Biochemist: The target is a CH-like domain-containing protein from Drosophila.

Target sequence: MPKATKKTSLTSLEQYELNQWLQEHNINPTTIRRTFTDVMPLARLLSRYYPELIDVNYYPPRNSVQSKLANWKLFKERVLNKVGVRLTRDEMGRVARCVPGSVDLLLFSVMIARCQNANSD

Starting nanobody, numbered sequentially: QVQLVESGGGLVQPGGSLRLSCVASGFTGSLYFLNWFRQAPGKEREFVAGVLVGRGTTYYADSVKGRFTVSRDDAKNTVYLQMNSLKPEDTGVYYCKRTTVSTEKSLWGQGTQVTVSS

Computed backbone of the complex, before any changes:
Amino acid sequence: MPKATKKTSLTSLEQYELNQWLQEHNINPTTIRRTFTDVMPLARLLSRYYPELIDVNYYPPRNSVQSKLANWKLFKERVLNKVGVRLTRDEMGRVARCVPGSVDLLLFSVMIARCQNANSD
Amino acid sequence: QVQLVESGGGLVQPGGSLRLSCVASGFTGSLYFLNWFRQAPGKEREFVAGVLVGRGTTYYADSVKGRFTVSRDDAKNTVYLQMNSLKPEDTGVYYCKRTTVSTEKSLWGQGTQVTVSS
């Protein structure tokens, strides 16, 4: 079981690896800050690995921070908790408000959890 | 050529200790897991413990938590598994596996036998 460490930013090595992973998924790393404040892009990415767990139509893009948070809470309960990604209420808020670095930290956690899950086999 | 070599296995009595080593040769600079797995006869290979090299985060299966510790020596490119309070159910072949995070590509070592028996 993973031991979570609180971080405020990624190291250069961590950012490089995240950028490589995003490119492997045809995602331009320069565009993630705005697009991943909604759940839907992450749900689409993860649906390639967990199609039985994810219906992307549950997570339509929203216009307000409060509506984005409702989607993130639902996605956490249905998906992230089950694939081993820890996401606190504060972290959800930072992502929904487009706080610099918040999306990078989340996506890094997703990448790590995905790789760890593939390793369990 | 990239290789993983495990060592340190052996025969030990219940309650005893062993330290396994995994030496990685030919590998340079990435974020990767170095994980320990074990396989008992007639059973599937199972995750034991590991470390995310580059970040230092460690991970443990519930069955070994509090008894096993993963550590790393960067200068020697070696990951250790310290196994304390060993039980007969810890018996098996222990494997080291390296997985590059961004690509999920893996390399396995050849394994080292651990036998816990009176």
């Amino acid at each position: 079981m993973p031991k979570a460490t609180k971080k405020t930013s990624l190291t250069s090595l961590e950012q490089y690896e995240l950028n490589q992973w995003l490119q492997e998924h045809n995602i331009n790393p320069t565009t993630i800050r705005r697009t991943f404040t909604d759940v839907m892009p992450l749900a689409r990415l993860l649906s390639r690995y967990y199609p039985e767990l994810i219906d992307v139509n549950y997570y339509p893009p929203r216009n307000s921070v409060q509506s984005k948070l409702a989607n993130w809470k639902l996605f956490k309960e249905r998906v992230l908790n089950k694939v081993g990604v820890r996401l606190t209420r504060d972290e959800m808020g930072r992502v929904a408000r487009c706080v610099p670095g918040s999306v990078d930290l989340l996506l890094f956690s997703v990448m790590i959890a995905r790789c760890q899950n593939a390793n369990s086999d | 050529q990239v290789q993983l070599v495990e060592s340190g296995g052996g025969l030990v009595q219940p309650g005893g200790s062993l330290r396994l080593s995994c030496v990685a040769s030919g590998f340079t600079g990435s974020l990767y897991f170095l994980n320990w797995f074990r396989q008992a006869p007639g059973k599937e290979r199972e995750f034991v413990a590991g470390v995310l090299v580059g970040r230092g985060t460690t991970y443990y299966a519930d069955s070994v938590k509090g008894r096993f510790t993963v550590s790393r020596d960067d200068a020697k490119n070696t990951v250790y598994l310290q196994m304390n309070s060993l039980k007969p159910e810890d018996t098996g072949v222990y494997y080291c596996k390296r997985t590059t995070v961004s690509t999920e590509k893996s390399l396995w070592g050849q394994g080292t036998q651990v036998t816990v028996s009176s």

Structural biologist: All structures and binding outcomes here are computational estimates, and none has been measured.

Biochemist: The first step mutates the nanobody with S30→G and L31→W in CDR1, Y59→S in CDR2 and S102→G in CDR3. What do those residues touch?

Structural biologist: L31 rests against the target's E17 and F108, while S102 hydrogen-bonds to E17 and lies against W21. S30 grazes the target's L13 and E17, and Y59 its I112 and Q116. Predicted affinity falls sharply, and no reliable complex emerges. Tryptophan may be too bulky, and glycine lacks serine's hydroxyl, but neither mutation is isolated.

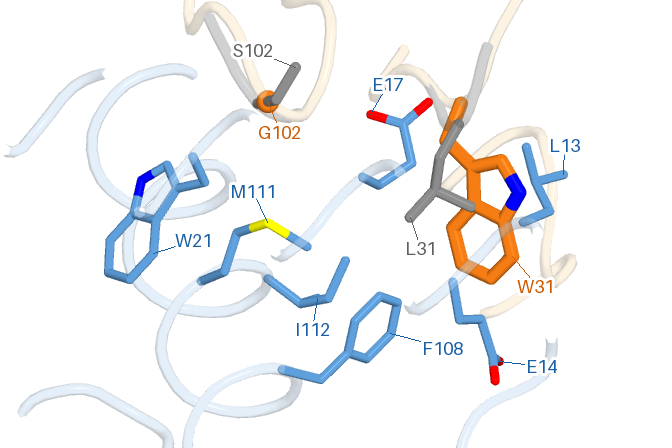
L31→W and S102→G near the target's E17, W21 and F108, with old side chains gray, new ones orange and target residues blue. These views use one predicted model apiece and draw its polar contacts as dashes; only those that persist from model to model count as bonds in the text.

Biochemist: Back on the starting design, what about L31→R, Y59→V and T99→S?

Structural biologist: Besides the leucine and tyrosine contacts, this alters CDR3's T99, which touches and hydrogen-bonds to the target's N119. The variant is predicted to bind far worse, again without a dependable placement. Arginine may sit poorly beside the target's nonpolar F108, despite the acidic residues nearby.

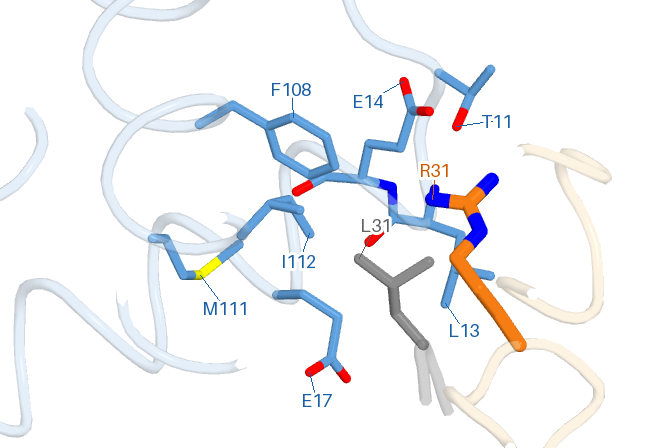
L31→R, laid onto the earlier pose, near the target's E14, E17 and F108.

Biochemist: And L31→I, T57→R, Y59→H and T99→I?

Structural biologist: The newcomer is T57 in CDR2, which has no lasting target contact. Predicted affinity increases, and this becomes the template for further mutations. I31 adds the target's L13 and E14 to its neighbors. H59 lies against the target's Q116, and R57 brushes I112 and Q116. I99 gives up the hydrogen bond but covers the target's C115 and N119, while the nanobody's N35 gains a bond to the N119 backbone. A closer fit probably helps, though the credit is shared.

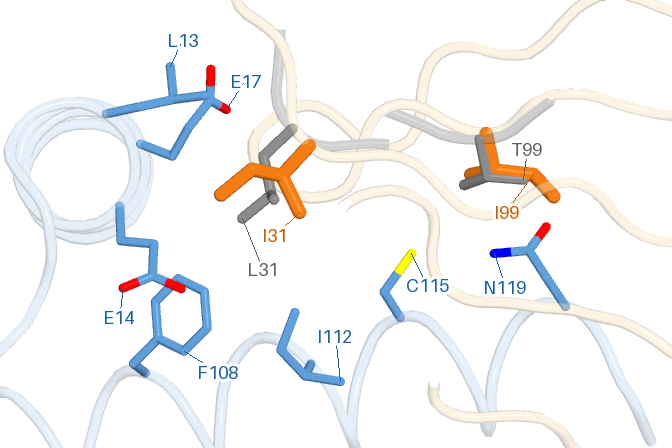
L31→I and T99→I with the target's L13, E14, F108, C115 and N119.

Biochemist: What do G29→S and F33→I do in CDR1?

Structural biologist: G29 skims the target's L13 and E17, and F33 leans on its C115 and Q116. The pair is computed to be strongly unfavorable. Both replacements keep those neighbors, but the nanobody's N35 loses its bond, and framework residue F47 leaves the target's S120. The aromatic ring may help seat this end of the interface, or position 29 may need glycine's flexibility.

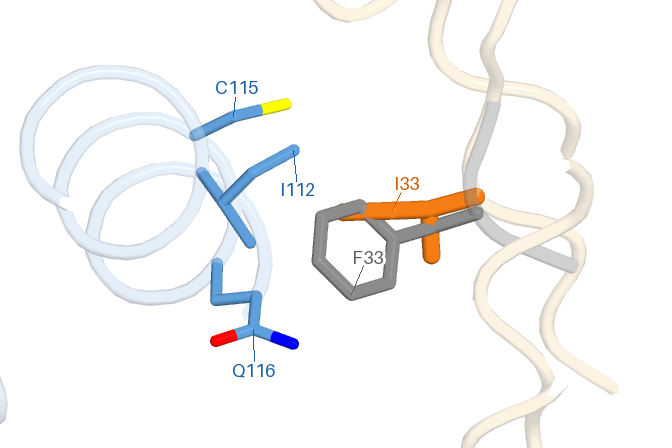
F33→I beside the target's I112, C115 and Q116.

Biochemist: Next come S30→G and G54→Y.

Structural biologist: S30 has only its glancing contacts, and G54 in CDR2 has no regular partner. Predicted affinity rises, so both mutations enter the template. Y54 lies against the target's L13 and E14 and hydrogen-bonds to E14. G30 just brushes E17, and the nanobody's R55 stops resting on the target's K7 and F108. Tyrosine offers both a nonpolar face and a hydrogen-bond donor, which plausibly explains the gain, although glycine may contribute.

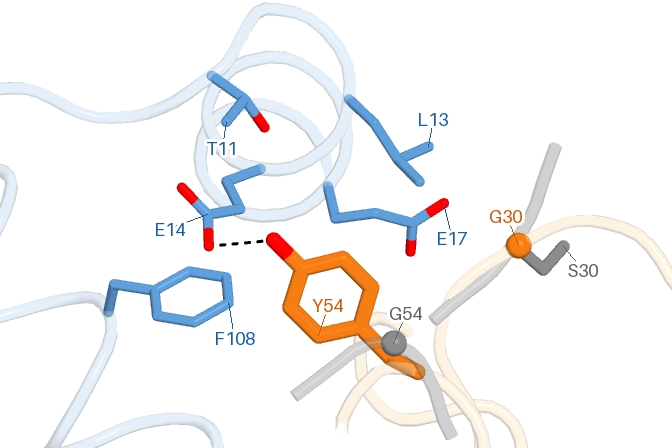
G54→Y and S30→G near the target's L13, E14 and E17.

Biochemist: How does that template take G30→Y and L52→R?

Structural biologist: G30 is at the interface's edge, and L52 in CDR2 sits on the target's I112. By the model, the variant is much less likely to bind. R52 still meets I112, and Y30 skims the target's L13, Y16 and E17. The nanobody's Y54 trades L13 for F108, and its S102 gains a backbone bond to E17, but N35 and F47 lose their holds. Placing a charge against isoleucine could be costly, as could replacing glycine.

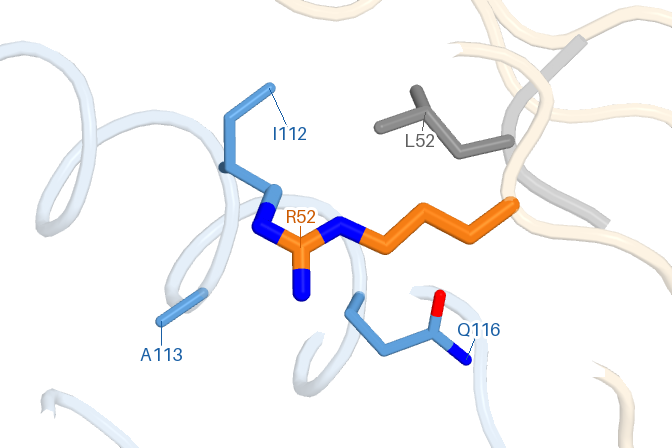
L52→R near the target's I112, A113 and Q116.

Biochemist: What about F33→L, L52→Y, I99→W and S102→D?

Structural biologist: The first three residues together cover the target's I112, C115, Q116 and N119, and S102 bonds to its E17. Predicted affinity drops steeply, with no trustworthy arrangement of the partners. Larger rings may crowd the interface, and aspartate would face a like charge, but these remain guesses.

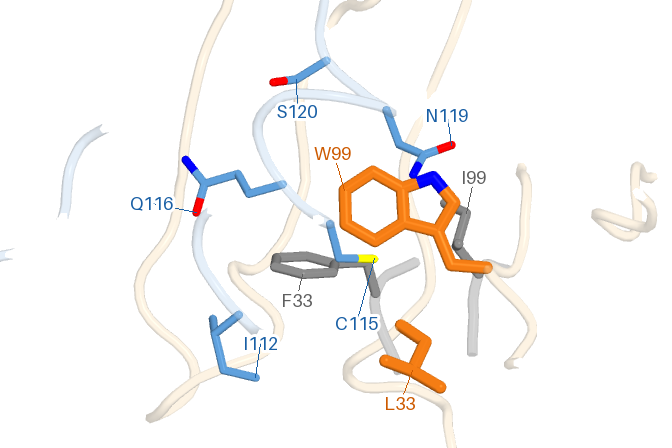
I99→W and F33→L, laid onto the earlier pose, near the target's C115, Q116 and N119.

Biochemist: Suppose we take N35→G, Y54→N, R57→A and I99→L.

Structural biologist: In the template, N35, Y54 and R57 hydrogen-bond to the target's N119 backbone, E14 and Q116 respectively, while I99 covers C115 and N119. The combination is computed to be highly unfavorable, and the model cannot place it convincingly. Shortening those bonding side chains probably removes too much support at once.

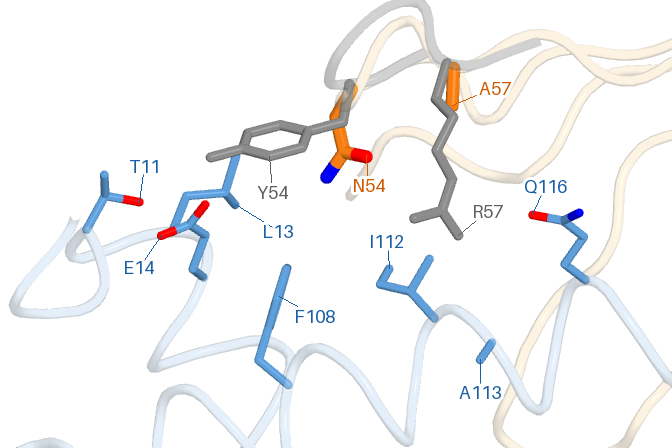
Y54→N and R57→A, laid onto the earlier pose, near the target's L13, E14 and Q116.

Biochemist: And R55→L in CDR2, with T100→I and K105→R in CDR3?

Structural biologist: R55 forms a salt bridge with the target's E14 but lies near its positive K7. T100 and K105 make no sustained contact. This design is predicted to bind better and becomes the template. None of the new side chains steadily touches the target. Relief of repulsion from K7 may outweigh the lost bridge, or the loops may be better shaped; the contacts cannot settle it.

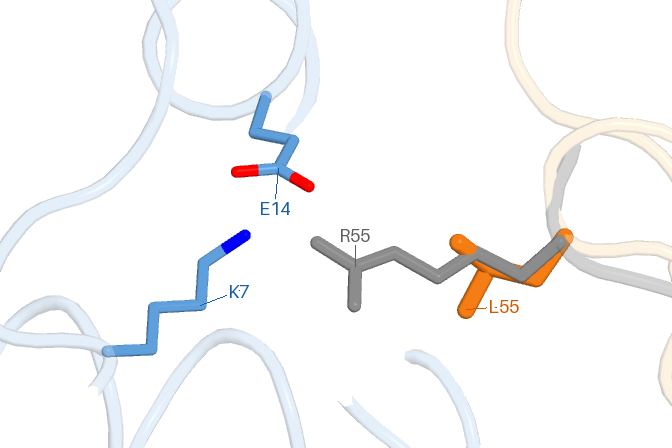
R55→L near the target's K7 and E14.

Biochemist: What happens with G30→Y, I31→F, L52→Y and Y54→H?

Structural biologist: G30 grazes the target's L13 and E17, I31 nestles among L13, E14, E17 and F108, L52 meets I112, and Y54 engages L13 and E14. Predicted affinity decreases greatly. F31 and Y52 keep the same neighbors, while Y30 has none. H54 retains the E14 hydrogen bond but no longer lies against L13 and E14. That lost surface may matter, and added rings may fit less well despite still touching.

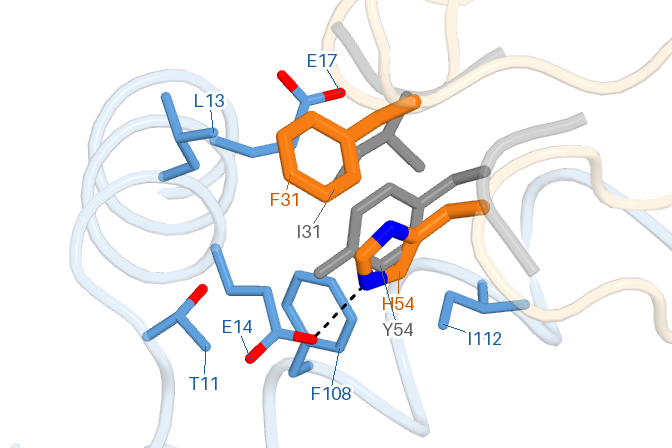
I31→F and Y54→H near the target's L13, E14, E17 and F108.

Biochemist: Then F33→G with S102→D?

Structural biologist: F33 covers the target's C115 and Q116, and S102 bonds to its E17. The model finds binding far less likely and yields no credible complex. Deleting the ring could leave a gap, and aspartate could repel E17. Either might suffice.

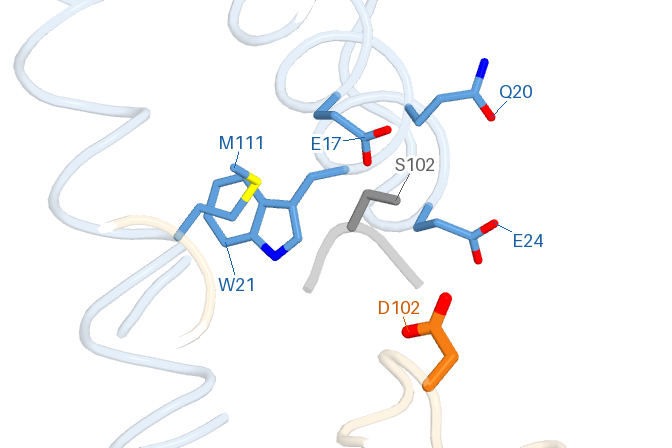
S102→D, laid onto the earlier pose, near the target's E17, Q20 and W21.

Biochemist: How about F33→S, N35→S and R57→L?

Structural biologist: These replace the ring over the target's C115 and Q116 and the residues bonding to its N119 backbone and Q116. Predicted affinity falls a long way. S35 still bonds to N119, but S33 and L57 make only faint contact. The nanobody shifts, with its F47 leaving S120 and its Y54 leaving E14. Losing support at one end seems to unsettle the other.

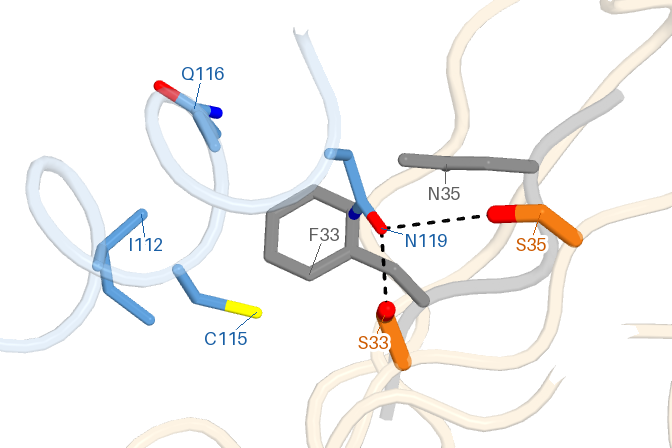
F33→S and N35→S near the target's C115, Q116 and N119.

Biochemist: What follows from I31→M, Y54→N and R57→Q?

Structural biologist: I31 and Y54 share the target's L13 and E14, and R57 bonds to its Q116. The variant is predicted to bind worse. M31 keeps isoleucine's neighbors and adds a backbone bond to the target's E17, but N54 only grazes L13, and Q57 only grazes Q116. The shorter amides apparently cannot replace tyrosine's surface and arginine's reach.

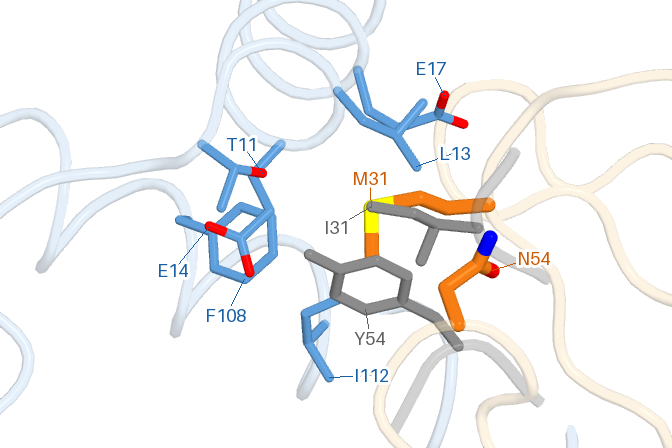
I31→M and Y54→N near the target's L13, E14 and E17.

Biochemist: Within CDR3, what about I99→T and T103→L?

Structural biologist: I99 lies against the target's C115 and N119, and T103 brushes its E24. Predicted affinity decreases. Yet T99 keeps both neighbors and regains the N119 hydrogen bond, while L103 settles against E24, so the contacts offer no clear explanation. Isoleucine's nonpolar bulk may be worth more than the bond, or leucine may suit an acidic neighbor poorly.

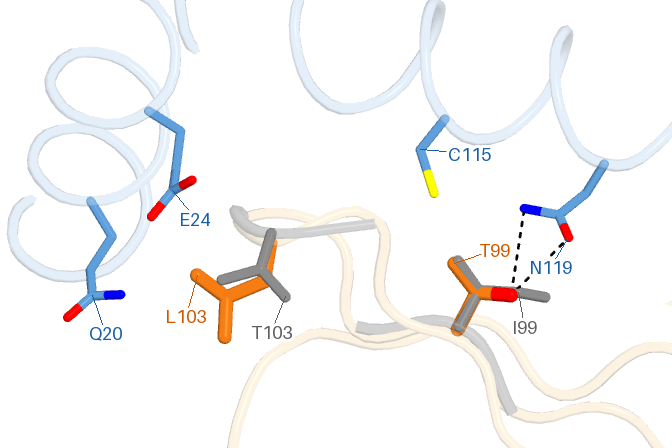
I99→T and T103→L with the target's E24, C115 and N119.

Biochemist: And R57→I, H59→Y, I99→T and I100→T?

Structural biologist: R57 and H59 both engage the target's Q116, I99 covers its C115 and N119, and I100 has no steady partner. The set is computed to be very unfavorable. Y59 keeps Q116, but I57 loses contact. T99 bonds to N119 while leaving C115, which T100 merely skims, and the nanobody's N35 loses its bond. Weaker anchoring across this stretch is a plausible cause.

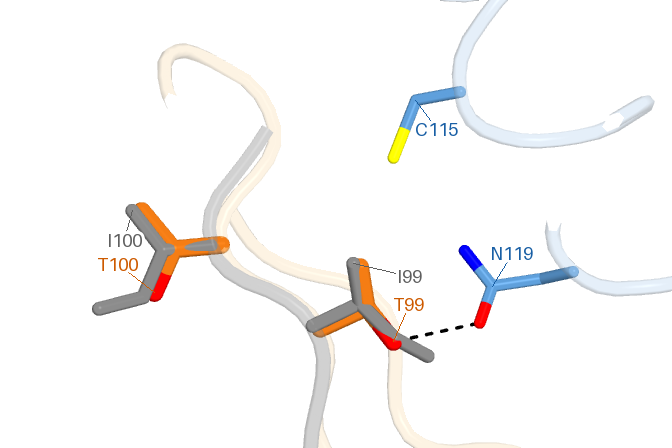
I99→T and I100→T beside the target's C115 and N119.

Biochemist: What if H59→Y and I99→T come with L55→R?

Structural biologist: H59 and I99 have the contacts just described, while L55 stays clear of the target. By the model, this is less likely to bind. R55 recovers both the E14 salt bridge and its proximity to the target's K7. T99 bonds to N119 and CDR3 gains other contacts, but the nanobody's N35 and R57 lose their hydrogen bonds, which may outweigh those additions.

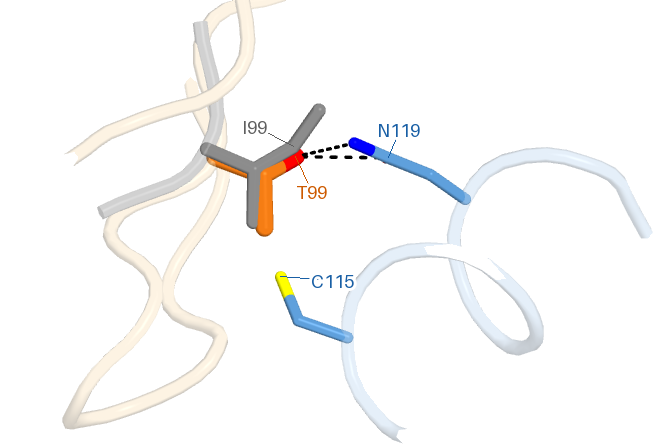
I99→T next to the target's C115 and N119.

Biochemist: How do G30→Y and E104→Q fare?

Structural biologist: G30 skims the target's L13 and E17, and E104 in CDR3 forms a salt bridge with its R114. Predicted affinity falls markedly. Neutral Q104 only brushes R114 and nearby residues, including the target's W21 and Y49, while Y30 grazes Y16 and E17. The missing charge is a likely cause, but Y30 also appears in earlier unfavorable combinations.

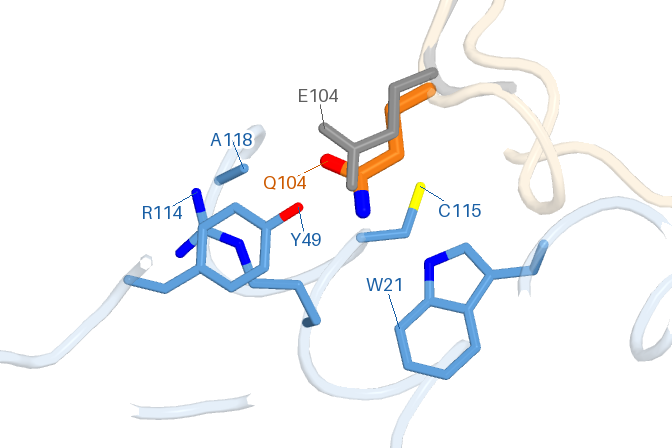
E104→Q near the target's W21, Y49 and R114.

Biochemist: What about G56→L, K97→L and E104→G?

Structural biologist: G56 in CDR2 has no stable contact, K97 in CDR3 hydrogen-bonds to the target's N119, and E104 pairs with its R114. The result is predicted to bind much worse. None of the replacements holds onto the target, and the nanobody's R57 loses its Q116 bond. The lost polar links probably matter, though replacing glycine could also distort CDR2.

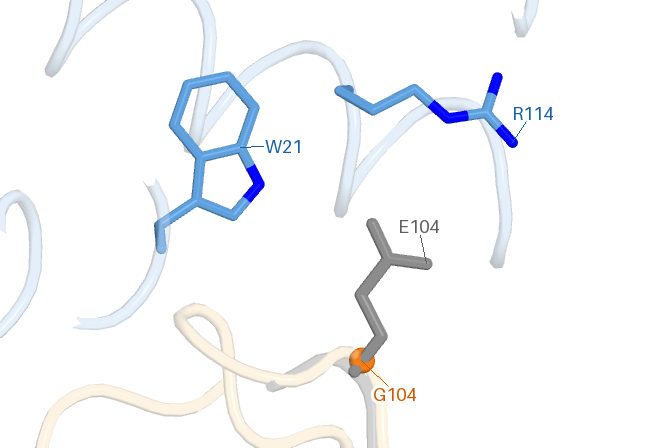
E104→G near the target's W21 and R114.

Biochemist: Which design comes out best overall?

Structural biologist: The template carrying S30→G, L31→I, G54→Y, R55→L, T57→R, Y59→H, T99→I, T100→I and K105→R. It has a confidently modelled interface and is predicted to bind far better than the start.

Final sequence: QVQLVESGGGLVQPGGSLRLSCVASGFTGGIYFLNWFRQAPGKEREFVAGVLVYLGRTHYADSVKGRFTVSRDDAKNTVYLQMNSLKPEDTGVYYCKRIIVSTERSLWGQGTQVTVSS

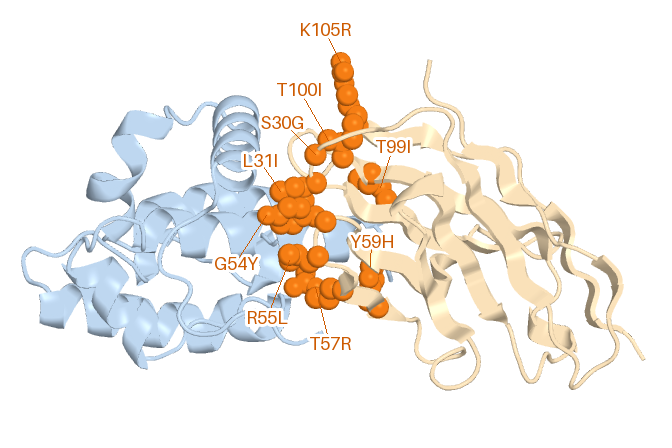
The whole final complex, with the target pale blue, the nanobody pale orange and side chains that differ from the start as orange spheres.

Biochemist: So what does this target want from a binder?

Structural biologist: The predictions favor nonpolar coverage of its helices, bordered by matched polar groups. The nanobody's I31 fits beside the target's L13 and F108, while its F33, L52, I99 and V101 cover the stretch from M111 to N119, and its F47 meets S120. Tyrosine at 54 supplies both surface and a hydrogen bond to the target's E14.

Among polar residues, they favor the nanobody's N35 and K97 facing N119, R57 and H59 facing Q116, a small neutral hydrogen-bond donor at 102 facing E17, and an acid at 104 facing R114.

They disfavor large rings at 30, 31 and 52, arginine at 31 or 52, smaller side chains at 33 or 54, aspartate at 102, loss of the charge at 104, and possibly a positive charge near the target's K7. Since every step combines mutations, each single-position preference remains an inference.